Substitutions in a minibinder against rubrerythrin

The starting design was a helical minibinder of 81 residues, set against a largely helical surface of rubrerythrin from Caudoviricetes. All structures were models, and each effect on binding was predicted from them rather than measured.

Target sequence: MEIFKTLLDQVDDEICGAKEYAELALSLKDDSPQLSSMYNDLSKQEYSHIQILHSHLLKVYESLGEQTDIVQNLFDWQNKKLIDGAAHVKTLIDMYK

Starting binder sequence: SAFTDYLDAFEEIGDEKLMNDALNLLKKFIESVDEELSIDEMLKKIRPLLEELFKKHGYSAEKINDPIMEAVAKFFRMDRN

Here is the predicted structure of the unmutated complex.
């Protein structure tokens, strides 16, 4: 349970960081192209971290065995928010062209 | 996380059916509530529904303590993002 909570927090942190970098990349594109490019690179790296950490979060969750209805219900809701956040980050990165 | 805070908030009661029914109430409430309401307004509107649910399960409204309301608020904030 403790490592599961750690992974959950880490996925959330990576989503927040990746979003910030992707937004900076878009906003700086005309005024500071070199910094814009650097933030775009960082956002892509953080996005790959989201995918890695989230994949292992799911594996750790499954390894906990059968969950009660409440734990499954809570995780479904929390995980939907992680998926939506990651999708939003991907959209921002894809807008960089 | 909202996941952890919710589990911890209901731990003292130790009633998993109540905990799950309350979570389902939260989900239905979010689907039906005006998206323009503040979190505080949402908390005020859901509280009597939670009180009715607790009473139905044999608990007094006093069991709806600050940790429970804070966990509910955290779910409302999470849903808004």
């Amino acid at each position: 349970m403790e490592i599961f909570k750690t992974l959950l927090d880490q996925v959330d942190d990576e989503i927040c960081g990746a979003k910030e970098y992707a937004e900076l990349a878009l906003s700086l594109k005309d005024d500071s192209p070199q910094l814009s490019s650097m933030y775009n690179d960082l956002s892509k790296q953080e996005y790959s971290h989201i995918q890695i950490l989230h994949s292992h979060l799911l594996k750790v969750y499954e390894s906990l065995g059968e969950q009660t209805d409440i734990v499954q219900n809570l995780f479904d809701w929390q995980n939907k928010k992680l998926i939506d956040g990651a999708a939003h980050v991907k959209t921002l990165i894809d807008m960089y062209k | 996380s909202a996941f952890t805070d919710y589990l911890d908030a209901f731990e003292e009661i130790g009633d998993e059916k109540l905990m799950n029914d309350a979570l389902n109430l939260l989900k239905k409430f979010i689907e039906s509530v005006d998206e323009e309401l503040s979190i505080d307004e949402m908390l005020k509107k859901i509280r009597p529904l939670l009180e009715e649910l607790f009473k139905k399960h044999g608990y007094s409204a006093e069991k709806i303590n600050d940790p429970i309301m804070e966990a509910v608020a955290k779910f409302f904030r999470m849903d808004r993002n």

The binder's first helix placed Phe3 among the target's hydrophobic Phe4, Leu8, Val71, Leu74 and Phe75, with binder Tyr6 and Leu7 also against Leu74. Its second helix ran along the target from Thr68 to Trp77, contributing Leu23 to the nonpolar interface while Asn20, Asn24 and Lys27 hydrogen bonded to target Asn73. From the fourth helix, binder Phe75 and Met78 met target Trp77, and binder Asp79 formed a salt bridge with target Lys81. This design was the first template, and each mutant was built on and compared with the template current at the time.

L23F ranked better than the starting design. The binder's leucine had touched target Ile70, Asn73, Leu74 and Trp77, and phenylalanine kept all but Ile70. Elsewhere, binder Leu7 reached target Val71 and binder Leu26 left target Trp77. The broad aromatic ring probably fitted the surface between Leu74 and Trp77 more closely than the branched leucine. This mutant became the template.

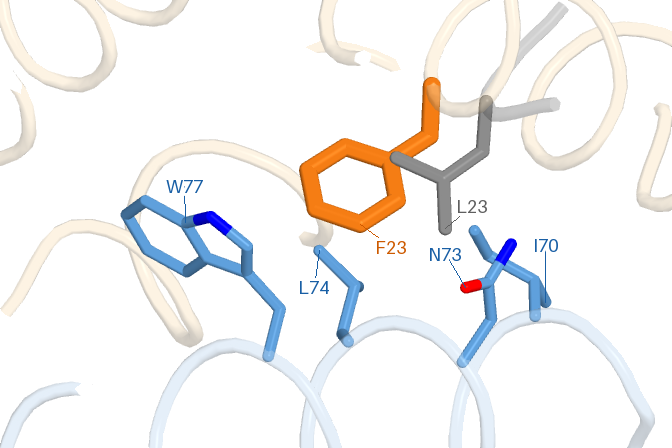
L23F beside target Ile70, Asn73, Leu74 and Trp77, with the old side chain gray, the new one orange and target residues blue. In every panel, a dashed line is a polar contact in that particular model; the text counts only contacts that most of the models share.

The predicted effect of L7Y+D79A was positive. Binder Tyr7 retained the contacts with target Val71 and Leu74 and extended to Lys5. Binder Ala79 had a backbone hydrogen bond to target Lys81 in place of the salt bridge. The binder's N-terminus also gained hydrogen bonds, from Ser1 to target Asp9 and from the backbone of Ala2 and Phe3 to target Gln78. A better seated first helix may have outweighed the lost charge pair, though neither substitution was tested alone. Both were carried forward.

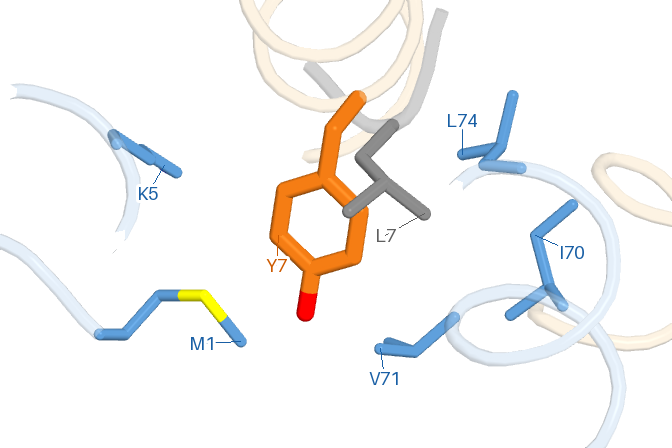
L7Y with target Met1, Lys5, Ile70, Val71 and Leu74.

A2S+F3L left the ranking about the same, and the template was kept. Binder Ala2 had rested on target Trp77, whereas Ser2 only grazed target Gln78. Binder Leu3 held target Phe4 and Leu74 but gave up Leu8, Phe75 and Gln78. The backbone hydrogen bonds to Gln78 disappeared too, while binder Asn81 gained one to target Lys81. The contacts did not explain why such losses cost so little.

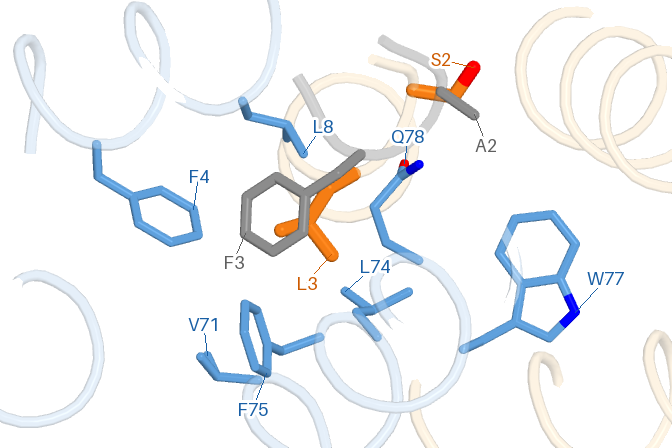
F3L and A2S near target Phe4, Leu8, Leu74, Trp77 and Gln78.

N20I+F75Y ranked far worse and was dropped. In the template, binder Asn20 lay against target Ile70 and hydrogen bonded to Asn73, and binder Phe75 touched target Trp77. The mutant could not be placed reliably on the target, so there were no new contacts to read. An isoleucine side chain cannot form hydrogen bonds, which made position 20 a plausible but unproven cause.

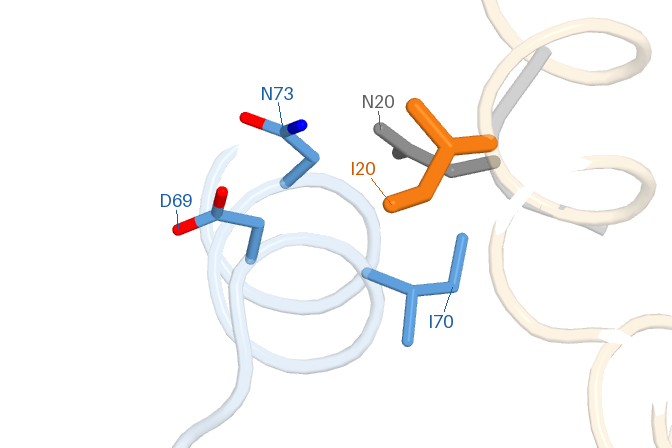
N20I shown with target Asp69, Ile70 and Asn73.

For D8Y+N24D, the predicted effect was strongly negative. Binder Asp8 had formed a salt bridge with target Lys5, while the tyrosine merely brushed target Met1. Binder Asp24 preserved the hydrogen bond to target Asn73, but the binder's N-terminal residues lost bonds to target Asp9 and Gln78. Removing the charge pair may have loosened the first helix, and a new charge at position 24 may have been costly to shield from water.

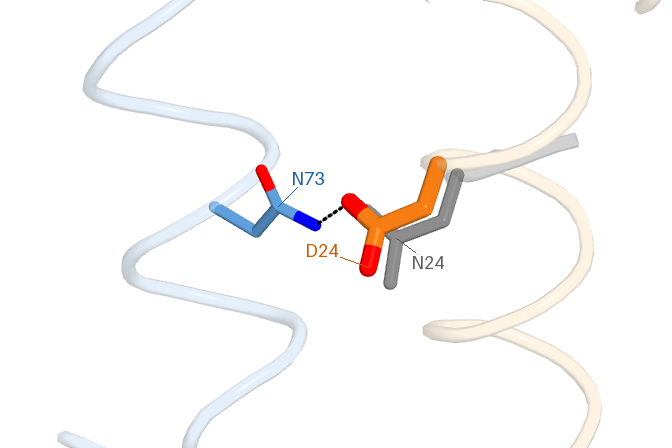
N24D next to target Asn73.

T4S+N20Q+F75Y ranked worse than the template. Each new binder residue kept its predecessor's partners: Ser4 bonded to target Asp9, Gln20 met target Ile70 and Asn73, and Tyr75 lay on target Trp77. The glutamine even added a hydrogen bond to the Ile70 backbone. However, binder Tyr7 lost target Lys5 and Leu74, and binder Asn24 lost target Asn73. The longer amide perhaps shifted the helices, although its effect was not isolated.

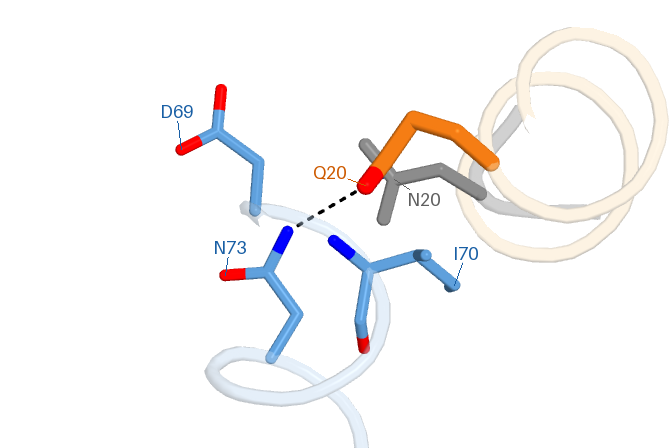
N20Q alongside target Asp69, Ile70 and Asn73.

F23L+N24K had a large negative predicted effect. Binder Leu23 resumed its original contacts with target Ile70, Asn73, Leu74 and Trp77. Binder Lys24 found no stable partner in place of Asn73, and the neighbouring binder Lys27 lost its bond to that residue too, possibly because lysines a helical turn apart repel each other. Undoing the favorable L23F probably added to the cost, and extra contacts from binder Ile30, Phe75 and Met78 did not compensate.

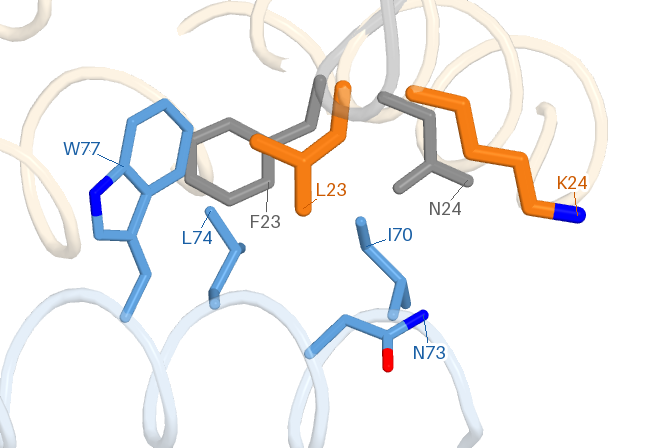
F23L and N24K facing target Ile70, Asn73, Leu74 and Trp77.

With F3L+E16S, the design ranked worse. Of the target pocket around binder Phe3, leucine reached only Leu74 and Gln78. Binder Glu16 had lain along target Thr68 and Ile70, but the short serine scarcely reached Ile70. Hydrogen bonds from the binder's N-terminus to target Asp9 and Gln78 were also lost. Since F3L had been tolerated alongside A2S, the decline may have come from E16S or from shrinking both side chains together.

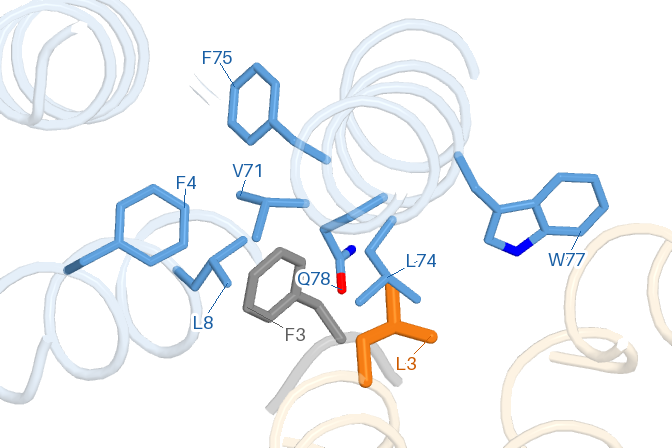
F3L among target Phe4, Leu8, Val71, Leu74, Phe75 and Gln78.

The predicted effect of T4Y+E16I was negative. Binder Tyr4 exchanged the threonine's hydrogen bond to target Asp9 for contact with target Phe4 and Lys5. Binder Ile16 kept target Ile70 but not Thr68. Binder Ser1 and Ala2 also lost their bonds to target Asp9 and Gln78, respectively, suggesting that the bulky ring displaced the start of the helix.

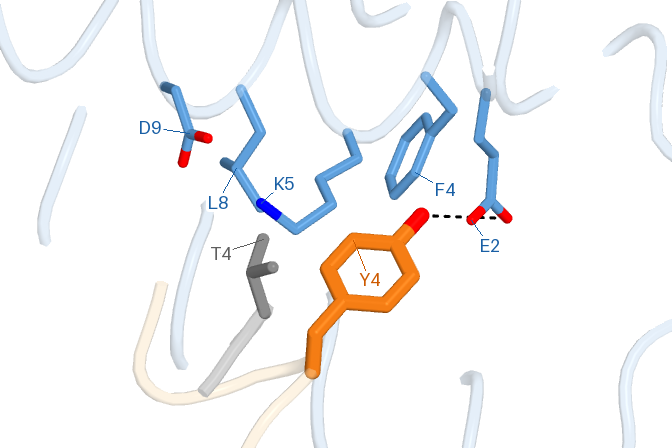
T4Y with target Glu2, Phe4, Lys5, Leu8 and Asp9.

T4I+M19W ranked far worse. Lacking a hydroxyl, binder Ile4 leaned on target Lys5 and Leu8 instead of bonding to Asp9. Binder Trp19 reached only target Ile70, as the smaller methionine had. The hydrogen bonds of binder Ser1 and Ala2 were again disrupted, and binder Tyr7 came away from target Leu74. Added bulk at either site could have disturbed the fit of the first helix.

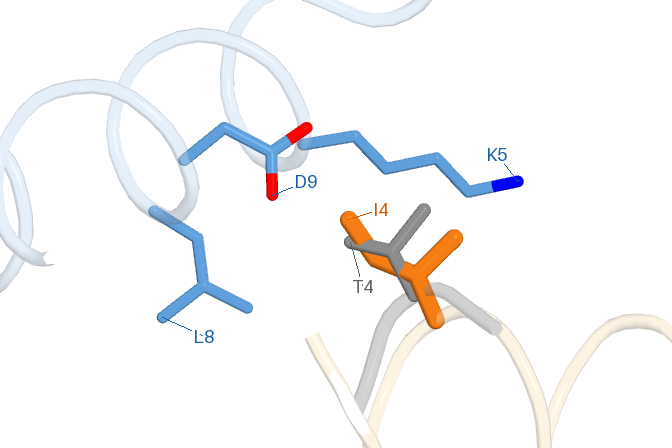
T4I near target Lys5, Leu8 and Asp9.

E16D+N20Q+M78S gave a negative predicted effect. The shorter binder Asp16 touched target Ile70 but no longer Thr68, while binder Gln20 kept the contacts with target Ile70 and Asn73. Binder Met78 had made only glancing contacts, and in the mutant both Ser78 and Asn81 of the binder formed backbone hydrogen bonds to target Lys81. These additions did not rescue it, perhaps because side-chain length mattered more at positions 16 and 20.

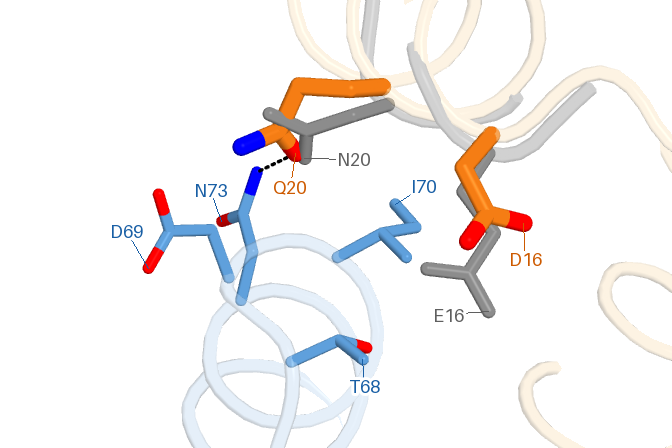
N20Q and E16D beside target Thr68, Asp69, Ile70 and Asn73.

S1N+A2V+F75Y ranked better and became the template. Binder Asn1 kept a hydrogen bond to target Asp9 and added contact with Leu8. Binder Val2 offered a larger nonpolar group to target Trp77 and retained the backbone bond to Gln78, and binder Tyr75 stayed on Trp77. Binder Asn20 gained target Asp69, while the Thr4 bond to target Asp9 and the Tyr7 contact with target Lys5 were lost. Closer N-terminal packing was a plausible explanation, but no single substitution could be credited. The result also suggested that F75Y alone had not caused the earlier declines.

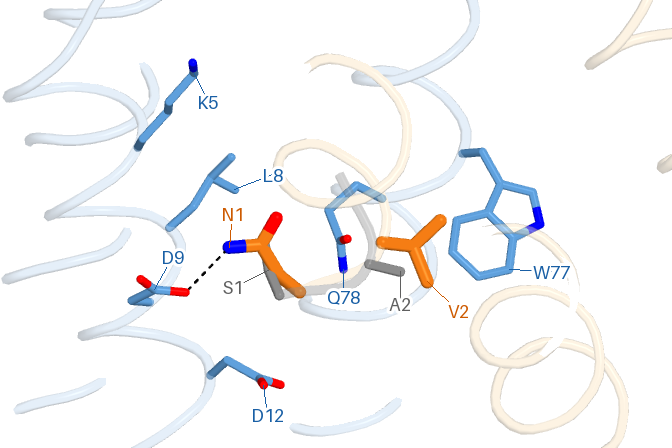
S1N and A2V with target Leu8, Asp9, Trp77 and Gln78.

On the new template, F3W ranked worse. Binder Trp3 kept every contact of the phenylalanine and added target Met1 and Lys5, and binder Glu16 gained a hydrogen bond to target Thr68. The contacts therefore did not account for the result. The larger indole may have crowded a pocket already well filled by a phenyl ring.

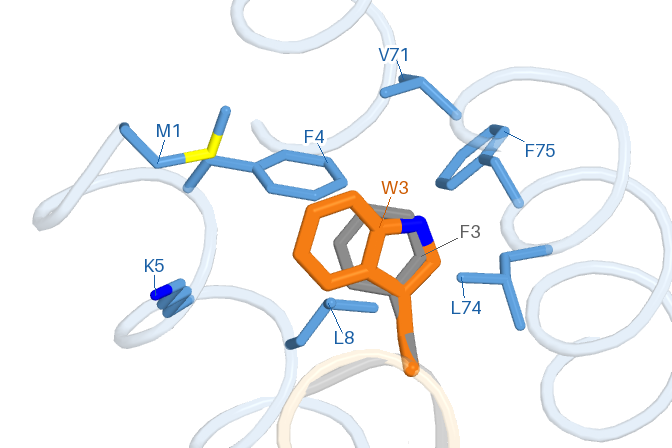
F3W among target Met1, Phe4, Lys5, Leu8, Val71, Leu74 and Phe75.

The predicted effect of T4S was neutral, so the template stayed as it was. Serine touched target Lys5 just as binder Thr4 had, and no other contact changed. The threonine's methyl group apparently contributed little here.

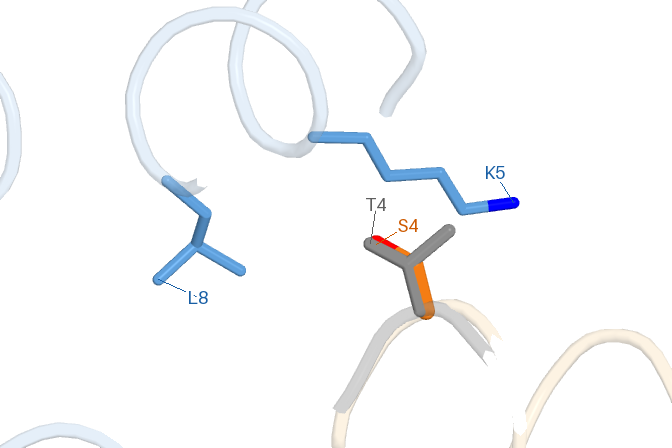
T4S next to target Lys5 and Leu8.

N1S+Y6F+Y7L ranked worse. Binder Ser1 hydrogen bonded to target Asp9 but lacked the asparagine's contact with Leu8, and binder Asn20 lost target Asp69. Binder Phe6 and Leu7 both still touched target Leu74. The mutant reversed parts of two earlier gains and removed both tyrosine hydroxyls, so the cost may have been spread over several small changes.

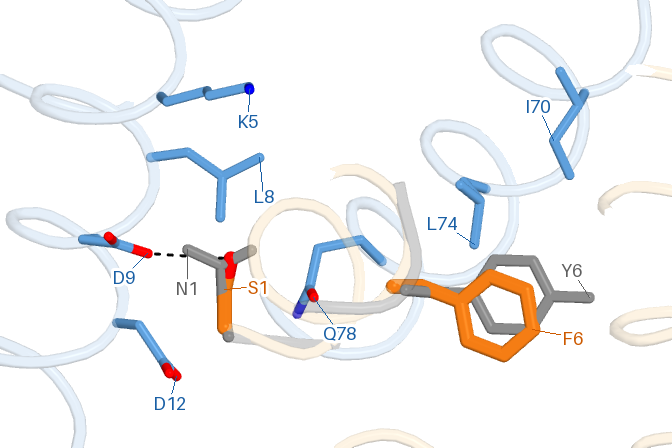
N1S and Y6F near target Leu8, Asp9, Ile70 and Leu74.

N20D+A79I had a strongly negative predicted effect. Binder Asp20 preserved the asparagine's contacts, including the hydrogen bond to target Asn73, but put a negative charge close to target Asp69. Binder Ile79 settled against target Trp77, which alanine had only skimmed, and binder Met78 lost its backbone bond to target Lys81. Repulsion between the carboxylates was the likeliest reason, although A79I may have contributed.

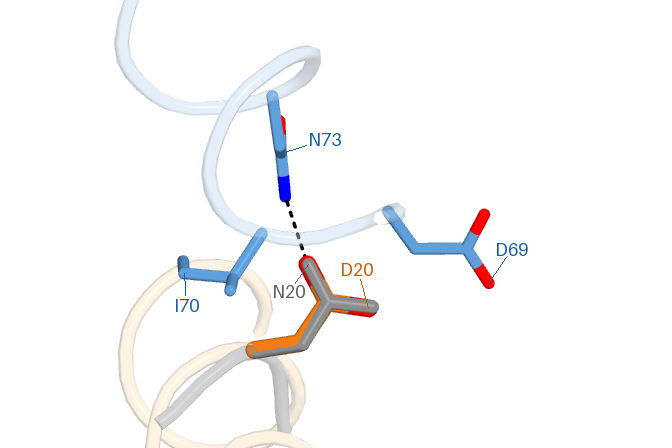
N20D facing target Asp69, Ile70 and Asn73.

The mutant N20I+M78Q ranked worse. Binder Ile20 remained against target Asp69 and Ile70 but could not hydrogen bond to Asn73, and binder Asn24 lost its bond there as well. Binder Gln78 kept the backbone bond to target Lys81. New bonds from binder Glu16 to the target backbone at Asp69 and Ile70 did not make up the difference, consistent with Asn73 needing polar partners.

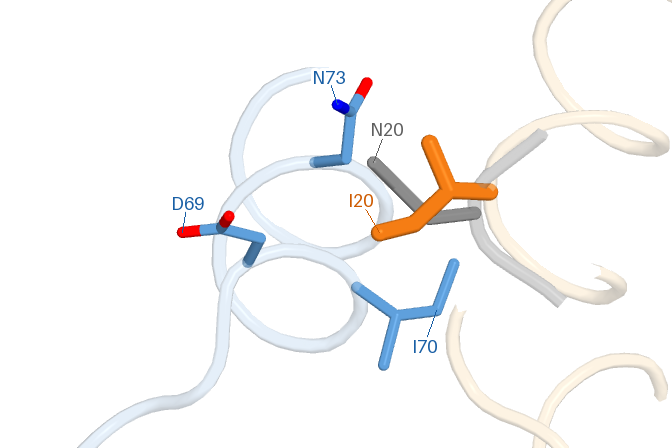
N20I beside target Asp69, Ile70 and Asn73.

N1S+Y6A+M19V ranked far worse. In the template, binder Asn1 met target Leu8 and Asp9, binder Tyr6 covered target Leu74, and binder Met19 lay on target Ile70. Modelling gave no trustworthy arrangement for the mutant complex. All three side chains had become smaller, which may have removed too much interface surface or weakened the binder's own fold.

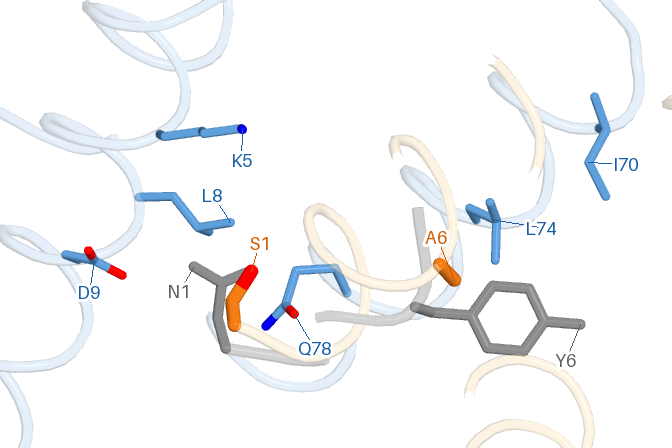
N1S and Y6A shown with target Leu8, Asp9, Ile70 and Leu74.

The best design overall was the template carrying S1N+A2V+L7Y+L23F+F75Y+D79A. It ranked far better than the starting design, and its interface was predicted with confidence.

Final binder sequence: NVFTDYYDAFEEIGDEKLMNDAFNLLKKFIESVDEELSIDEMLKKIRPLLEELFKKHGYSAEKINDPIMEAVAKYFRMARN

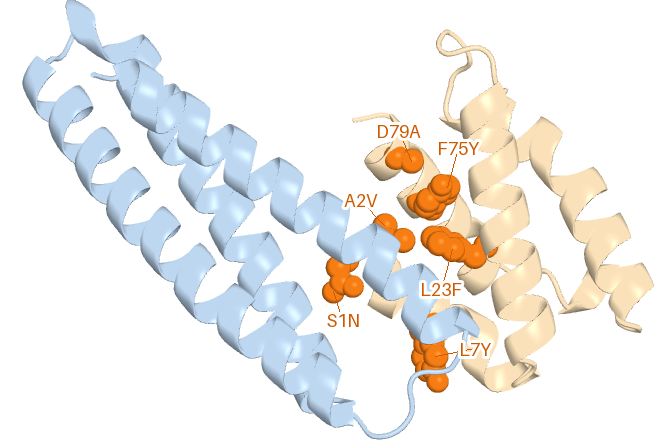
The whole final complex, with the target pale blue, the binder pale orange and the side chains that differ from the start as orange spheres.

The predictions favored a binder that covered the target's hydrophobic surface around Leu74 and Trp77 with aromatic side chains of fitting size. Phenylalanine at binder position 23 had the clearest support. At position 3, phenylalanine filled the target pocket of Phe4, Leu8, Val71, Leu74 and Phe75, where tryptophan ranked worse and leucine was tolerated in only one of two combinations. Binder Tyr6 and Tyr7 on target Leu74, binder Val2 and Tyr75 on target Trp77, and binder Glu16 and Met19 on target Ile70 completed the surface, though the evidence for these came from combined substitutions.

Around that core, the predictions favored neutral asparagines at binder positions 20 and 24, which joined Lys27 in bonding to target Asn73. They also favored binder Asp8 opposite target Lys5, an N-terminus able to hydrogen bond to target Asp9 and Gln78, and a small hydroxyl side chain at binder position 4. The salt bridge to target Lys81 appeared dispensable. The changes to avoid, judging from mutants with several substitutions, were a negative charge near target Asp69, loss of polar partners for target Asn73, extra bulk at binder positions 4 and 19, and shorter side chains at binder positions 6, 16 and 19.